# Tuning a helical minibinder against a Flavobacterium DUF4304 protein

Target, a DUF4304 domain-containing protein from Flavobacterium (possibly just one domain of it): MKNITIKEYAQLQDASEYAILEFVKPANSFAGKSFTVNSMPFTNVKYCIRLIGNMNDWNTLCQLFTICFDIDDDAFWNARVKEYFQARQYIIQQFKNAVEIESKLFASQDKDAHLWKMAGSERLMPYNDLLPLINLGKMLGQYPQDLGRKPYVEIISLLAATKVQSEVEQDFLKLKK

Starting binder, 72 residues: SRRERERRIKKLRRKLNDAIEAIEEPRDRAGRARRRVPSGSEEAEQLAKIERFARAILKFLRRKREELRELE

Backbone model:
Amino acid sequence: MKNITIKEYAQLQDASEYAILEFVKPANSFAGKSFTVNSMPFTNVKYCIRLIGNMNDWNTLCQLFTICFDIDDDAFWNARVKEYFQARQYIIQQFKNAVEIESKLFASQDKDAHLWKMAGSERLMPYNDLLPLINLGKMLGQYPQDLGRKPYVEIISLLAATKVQSEVEQDFLKLKK
Amino acid sequence: SRRERERRIKKLRRKLNDAIEAIEEPRDRAGRARRRVPSGSEEAEQLAKIERFARAILKFLRRKREELRELE
């Protein structure tokens, strides 16, 4: 099969010869660049996690690649289709792993989810990624926007540590009773 | 029961050890990043606050780990 550009691939009426590329191994390389989730700005990671749910849309795919690899739209569309599939698999793998890690770290908070829906918590859903940054910002004396630009690993580790600190205090109270 | 209390203590000890190891990374990363920026800069001050915050949590966790040993 010919290694055409992503732009050419997106315009094909019959792309069936390329279907096997969905099974290629992930590769952290695209347009001469690489990335890791841990080094990305925290808010960019959270935004990309939202974008992952709609990877059958070319605008979404373009945003994912440009944000992750720090490239412009032209670099995305002019890149080659084989490189696209390898990097696409890497993006899926990385953000799926991040979601799994966050789920394990913050699993206990959904016990009252139905009560929150009854109280109208759905009106607050656009702010659910922002609330942890606001709380951390109060503790650090820093603006949430500044924290959101810091590396993901740094912020997520601080958030997890504060949750563990609270859980440890509760666990000790249970032991003393 | 005695056995249930021992299970809770063991689980809490593991949680404390894991958290201590986890918080050392952002402390160390903030320290390394601070050395790469001009001293006295706004960025250096923000990184120093993160480092101090991580160090305070680490001190808390280590103190609680020692307190847990006294309950065993």

The site centres on a target helix that includes Ser157 to Leu175. It offers a hydrophobic strip of Leu158, Ala161, Val164, Val168, Phe172 and Leu175, with acidic Glu167 and Asp171 alongside. Toward one end lie Met139, Leu140 and the polar loop residues Gln142 and Lys150. Every target residue discussed here is numbered above 130, so lower numbers always belong to the binder.

The binder lays two helices along this strip. The first presents side chains such as Leu12, Lys15, Leu16 and Ile23, and the second brings Phe53, Ile57, Phe60, Lys64 and Leu68, among others. Structures and outcomes alike are computed, not measured: each effect reflects how a prediction model rates the interface. Every candidate is built on the best design so far and compared with it.

## 1. Positions 16 and 23

Methionine in place of Leu16, together with phenylalanine in place of Ile23, is predicted to bind worse. Both sit on the first helix, where Leu16 rests against target Val168 and Ile23 against Ala161. The candidate has no reliable binding pose, so its new contacts are unknown. Compact, branched side chains may fit these small partners better than a flexible chain or a ring, but either substitution could be responsible. Neither is kept.

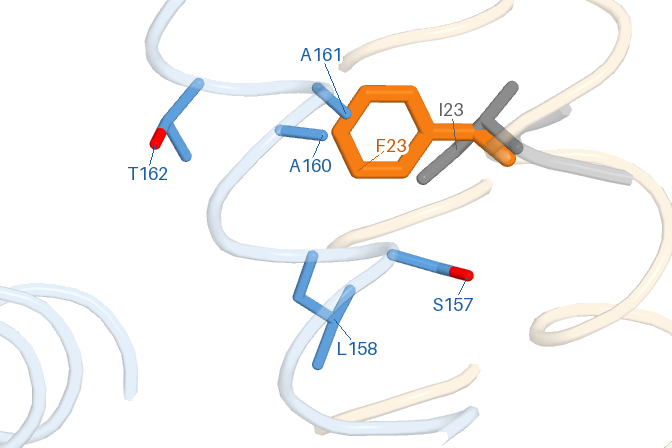
Phenylalanine (orange) in place of Ile23 (gray), laid onto the earlier design's pose, with target residues including Ser157, Leu158 and Ala161 in blue. Each close-up shows one of several predicted models, with close polar atoms joined by dashes; only those that persist from model to model count as bonds in the text.

## 2. Position 26

Valine in place of Pro26 is expected to reduce affinity. The proline lies in the first helix and touches target Ser157, whereas the valine version cannot be placed on the target with confidence. A proline inside a helix often looks like a defect, but this one may set a local shape that suits the site. Pro26 stays.

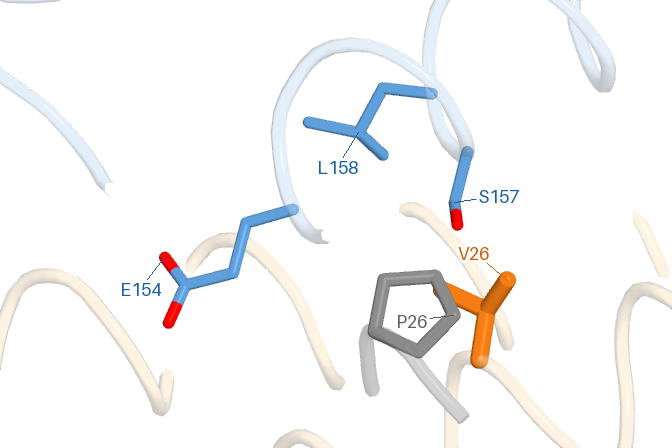
Valine in place of Pro26, with target Glu154, Ser157 and Leu158.

## 3. Position 9

Valine in place of Ile9 is predicted to be harmless, with no real gain either. Near the start of the first helix, both side chains lean on target Leu175. Valine keeps the branched hydrophobic shape with one carbon fewer, which seems sufficient for this contact. The best design so far retains Ile9.

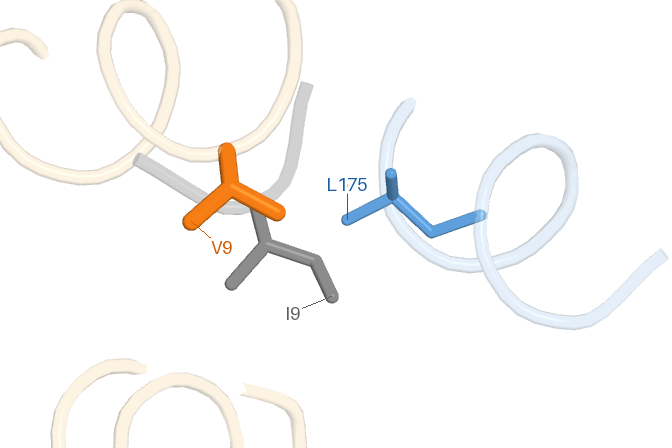
Valine in place of Ile9, with target Leu175.

## 4. Position 64

With glutamine in place of Lys64, the design is predicted to bind worse. This second-helix lysine lies against target Val168 and Phe172, a reminder that lysine has a long hydrocarbon stem as well as a charge. No dependable pose emerges with glutamine. Its shorter, amide-tipped chain plausibly covers that hydrophobic patch less well, and the substitution is dropped.

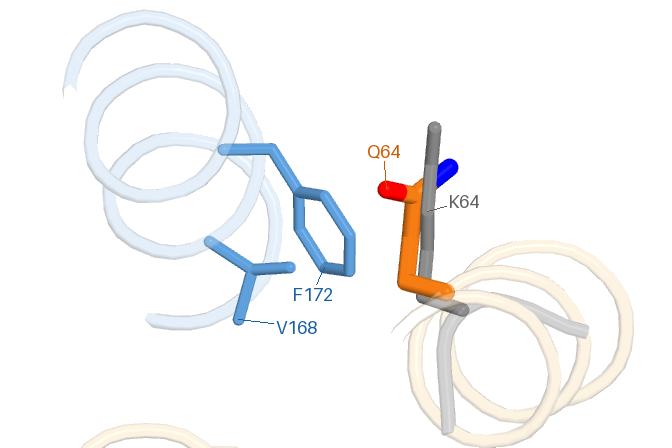
Glutamine in place of Lys64, laid onto the earlier design's pose, with target Val168 and Phe172.

## 5. Positions 5 and 60

Combining glycine in place of Arg5 with methionine in place of Phe60 is predicted to be harmful. Arg5, on the first helix, hydrogen-bonds to the backbone of target Leu175, while Phe60, on the second, spans Gln165, Val168 and Glu169. The candidate's placement is uncertain. Glycine removes a side chain and tends to loosen helices, and methionine lacks a broad aromatic face, so either could account for the loss. Both are discarded.

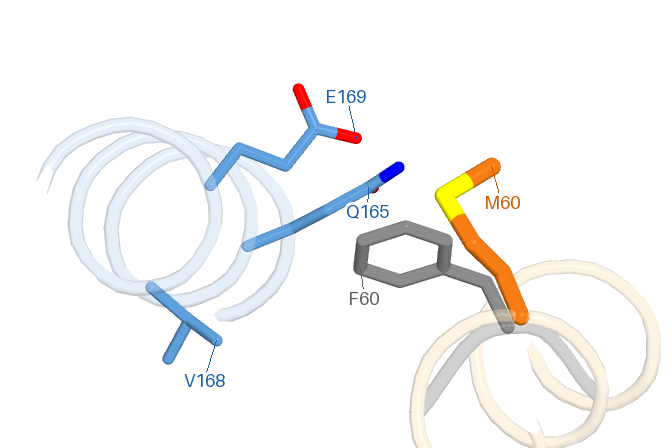
Methionine in place of Phe60, with target Gln165, Val168 and Glu169.

## 6. Position 68

Phenylalanine in place of Leu68 is expected to reduce affinity. Leu68 is among the second-helix residues gathered around target Phe172. Pairing two aromatic rings can be favorable, but this candidate yields no trustworthy pose, perhaps because a rigid ring cannot fit where leucine does. The leucine remains.

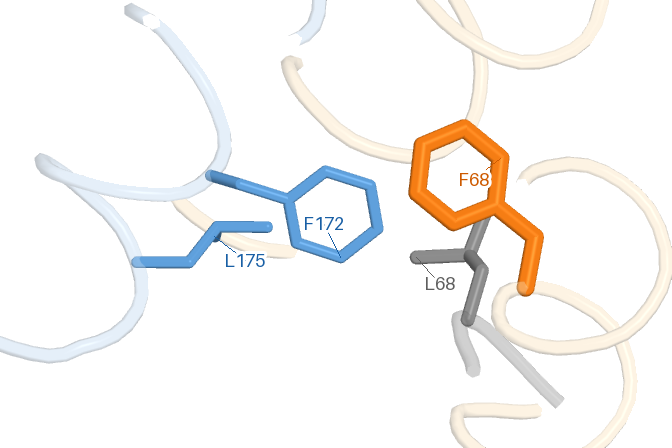
Phenylalanine in place of Leu68, with target Phe172 and Leu175.

## 7. Position 71

Tyrosine in place of Leu71 is predicted to bind better. At the end of the second helix, leucine reaches only target Phe172. Tyrosine keeps that contact and extends to Leu175 and Lys176. The tip of the helix appears to have room for a larger side chain, and tyrosine suits an interface edge because its ring can cover hydrophobic surface while its hydroxyl stays near water. Tyr71 is carried forward.

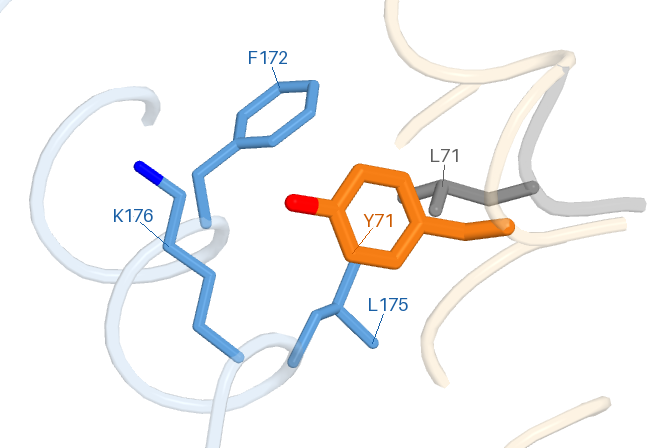
Tyrosine in place of Leu71, with target Phe172, Leu175 and Lys176.

## 8. Positions 15 and 25

Glutamate in place of Lys15, along with alanine in place of Glu25, is predicted to be harmful. On the first helix, Lys15 rests on target Val164 and forms salt bridges with Glu167 and Asp171, while Glu25 has no consistent target partner. The candidate cannot be positioned reliably. Putting a negative charge beside those acids is the likelier problem, although the alanine's effect is not separated out. Neither substitution is retained.

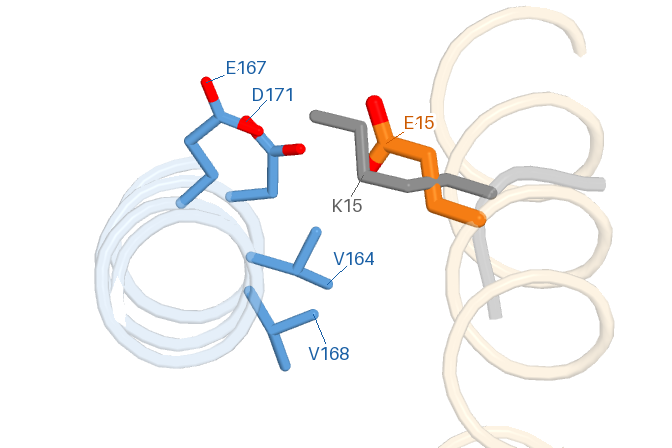
Glutamate in place of Lys15, with target Val164, Glu167, Val168 and Asp171.

## 9. Position 61

Glutamate in place of Leu61 is expected to reduce affinity sharply. This second-helix leucine only grazes target Val164 and Val168, so its direct contacts do not explain so large a loss. With glutamate, there is no credible pose to inspect. One inference is that a charge is costly so near the hydrophobic strip, and another is that Leu61 helps hold the binder's helices together. It stays leucine.

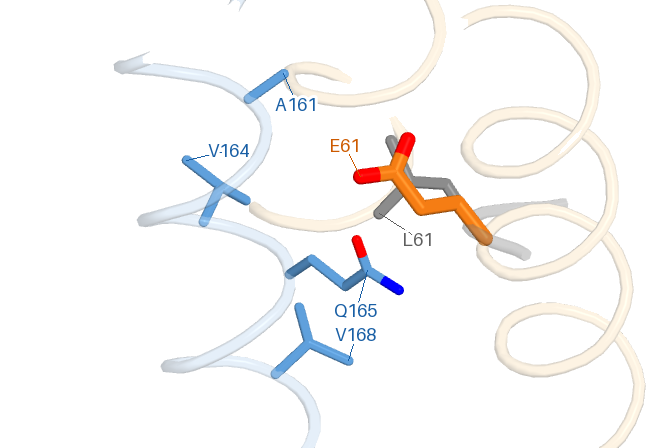
Glutamate in place of Leu61, with target Ala161, Val164, Gln165 and Val168.

## 10. Position 15

The candidate with phenylalanine in place of Lys15 is predicted to bind worse. Its pose is unresolved, but while a ring might still cover target Val164, it cannot replace the salt bridges to Glu167 and Asp171. Read alongside candidate 8, this suggests that the positive charge itself matters here. Lys15 is kept.

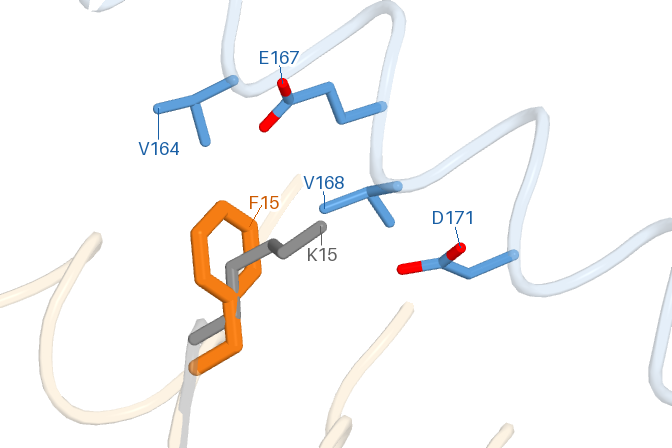
Phenylalanine in place of Lys15, with target Val164, Glu167, Val168 and Asp171.

## 11. Positions 46 and 47

Glutamate in place of Gln46 and tyrosine in place of Leu47 are together expected to enhance affinity. In the best design so far, Gln46, early in the second helix, lies against target Gln142, shares a backbone hydrogen bond with it and also hydrogen-bonds to Asp146. Glu46 keeps the Gln142 contacts and adds a salt bridge to Lys150, though it now puts a like charge near Asp146.

Leu47 has no stable target contact, and Tyr47 only brushes Lys150 and Glu154. Nearby, binder Lys49 gains a hydrogen bond to the backbone of target Gly141. The new polar contacts may outweigh the repulsion, but the credit belongs to the pair, and both go forward.

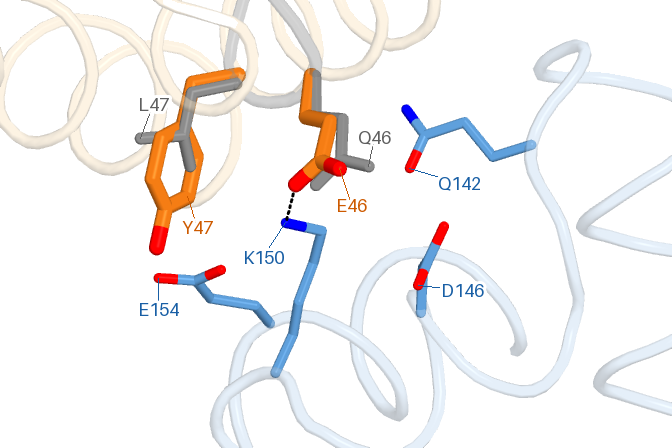
Glutamate in place of Gln46 and tyrosine in place of Leu47, with target Gln142, Asp146, Lys150 and Glu154.

## 12. Positions 64 and 68

With tyrosine in place of Lys64 and valine in place of Leu68, the design is predicted to bind far worse. Both original residues touch target Phe172, and Lys64 also reaches Val168. No convincing pose remains. A bulky ring and a shorter, less helix-friendly valine may spoil the fit around Phe172. Their shares are unknown, but candidates 4 and 6 also suggest that these positions are particular about shape. The pair is set aside.

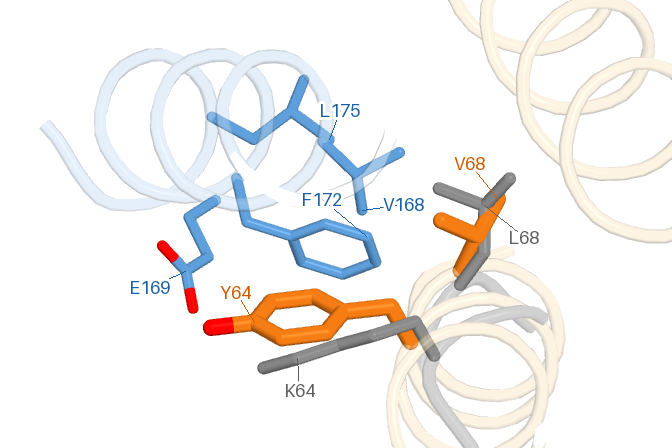
Tyrosine in place of Lys64 and valine in place of Leu68, laid onto the earlier design's pose, with target Val168, Glu169, Phe172 and Leu175.

## 13. Position 12

Arginine in place of Leu12 is predicted to be very harmful. From the first helix, Leu12 nestles among target Val168, Asp171 and Phe172. Arginine could in principle pair with the aspartate, but the candidate finds no well-defined pose. The cost probably comes from forcing a long, charged side chain into a largely hydrophobic spot. Leu12 remains.

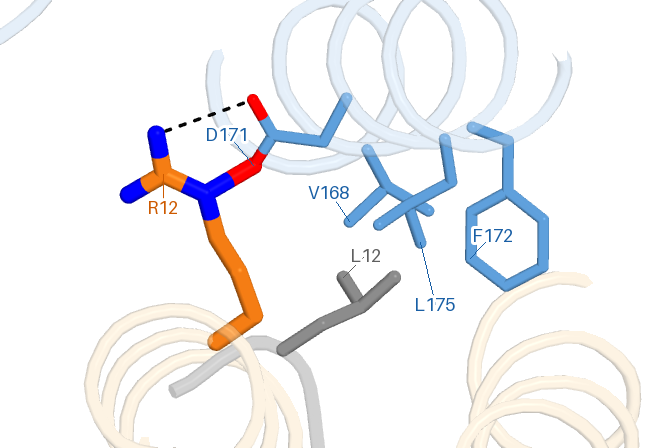
Arginine in place of Leu12, with target Val168, Asp171, Phe172 and Leu175.

## 14. Position 54

Tyrosine in place of Ala54 is predicted to be helpful. The alanine, midway along the second helix, makes no lasting contact with the target. Tyrosine reaches Ser157, Leu158 and Ala161 and hydrogen-bonds to the backbone of Leu158, apparently filling unused space.

Other contacts shift as well. Binder Ile23 regains its starting contact with Ala161, while Arg29 eases off Val153 and Glu154, and Ile50 off Leu158. The balance favors Tyr54, which joins the best design so far.

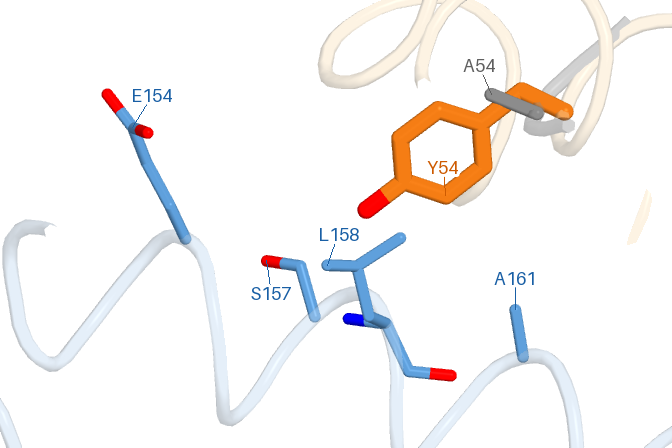
Tyrosine in place of Ala54, with target Glu154, Ser157, Leu158 and Ala161.

## 15. Positions 16 and 64

Tyrosine in place of Leu16, paired with glutamine in place of Lys64, is expected to reduce affinity greatly. The original residues meet target Val168 from different helices, with Lys64 also on Phe172. The candidate's binding mode is unclear. Glutamine alone is unfavorable in candidate 4, and tyrosine may add crowding at Val168, though the surrounding design differs too much to isolate its effect. Neither is adopted.

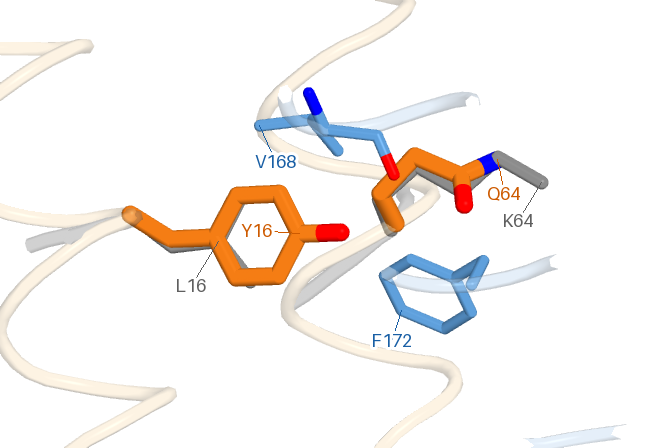
Tyrosine in place of Leu16 and glutamine in place of Lys64, laid onto the earlier design's pose, with target Val168 and Phe172.

## 16. Positions 29 and 42

A candidate with histidine in place of Arg29 and arginine in place of Glu42 is predicted to bind better. On the first helix, Arg29 only skims target Val153, Glu154 and Ser157, whereas His29 sits against Glu154 and hydrogen-bonds to it. On the second, Glu42 has no regular partner, but Arg42 forms a salt bridge with Asp146.

Binder Glu46 also settles against Lys150, and Tyr47 now rests on Glu154 with a hydrogen bond. The pair seems to match this acidic region better, with Arg42 perhaps offsetting the repulsion between Glu46 and Asp146. Neither substitution is tested alone, and both are kept.

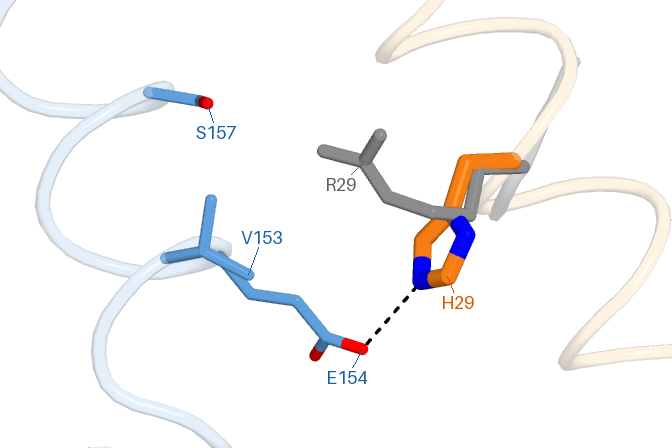
Histidine in place of Arg29, with target Val153, Glu154 and Ser157.

## 17. Position 33

Lysine in place of Ala33 is expected to leave affinity about the same. The alanine, late in the first helix, has no persistent target contact, while lysine forms a salt bridge with Glu154. The extra contact does not explain the flat outcome. Possibly the cost of shedding water and fixing a flexible side chain cancels the attraction. Ala33 stays.

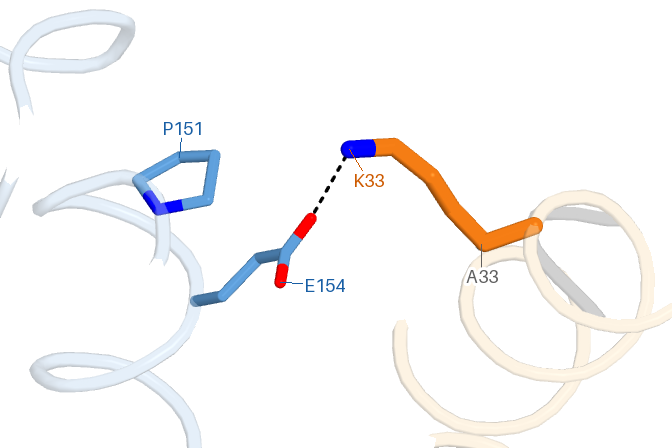
Lysine in place of Ala33, with target Pro151 and Glu154.

## The resulting design

The overall best is candidate 16: SRRERERRIKKLRRKLNDAIEAIEEPRDHAGRARRRVPSGSREAEEYAKIERFYRAILKFLRRKREELREYE

It carries His29, Arg42, Glu46, Tyr47, Tyr54 and Tyr71. Its interface is modelled with confidence, and it is predicted to bind far better than the starting design.

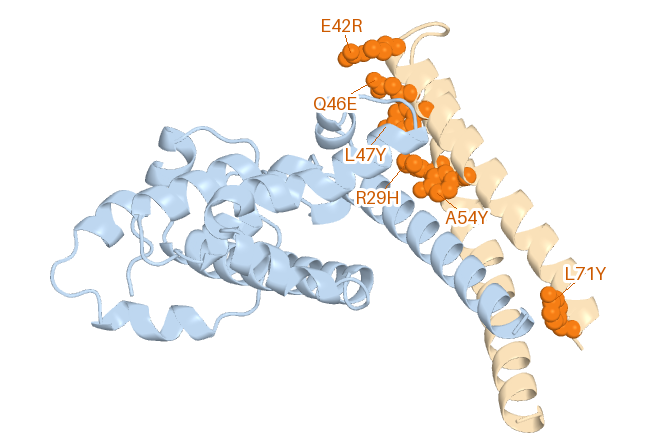
The whole final complex, with the target in pale blue, the binder in pale orange and the side chains that differ from the start as orange spheres.

## What this target wants from a binder

The predictions favor closely fitted aliphatic side chains around target Val168 and Phe172: binder Leu12, Leu68, the stem of Lys64 and probably Leu16, with Leu61 close by. Phe53, Ile57 and Phe60 continue the hydrophobic face, although none is tested alone. Proline is preferred over valine at position 26, while position 9 accepts either isoleucine or valine.

Added bulk is favored where there appears to be room, with tyrosine at position 54 reaching target Ser157, Leu158 and Ala161, and at position 71 covering Phe172, Leu175 and Lys176. Around the edges, the predictions favor a positive charge at position 15 facing Glu167 and Asp171. They also favor a polar network, supported only by paired substitutions, in which Arg42 meets Asp146, Glu46 meets Lys150, and His29 and Tyr47 hydrogen-bond to Glu154.

The predictions argue against arginine at position 12, glutamate at position 61, losing the charge of Lys15 and reshaping positions 64 and 68. They also caution against judging by contacts alone: a leucine that hardly meets the target can matter greatly, while a new salt bridge can add nothing.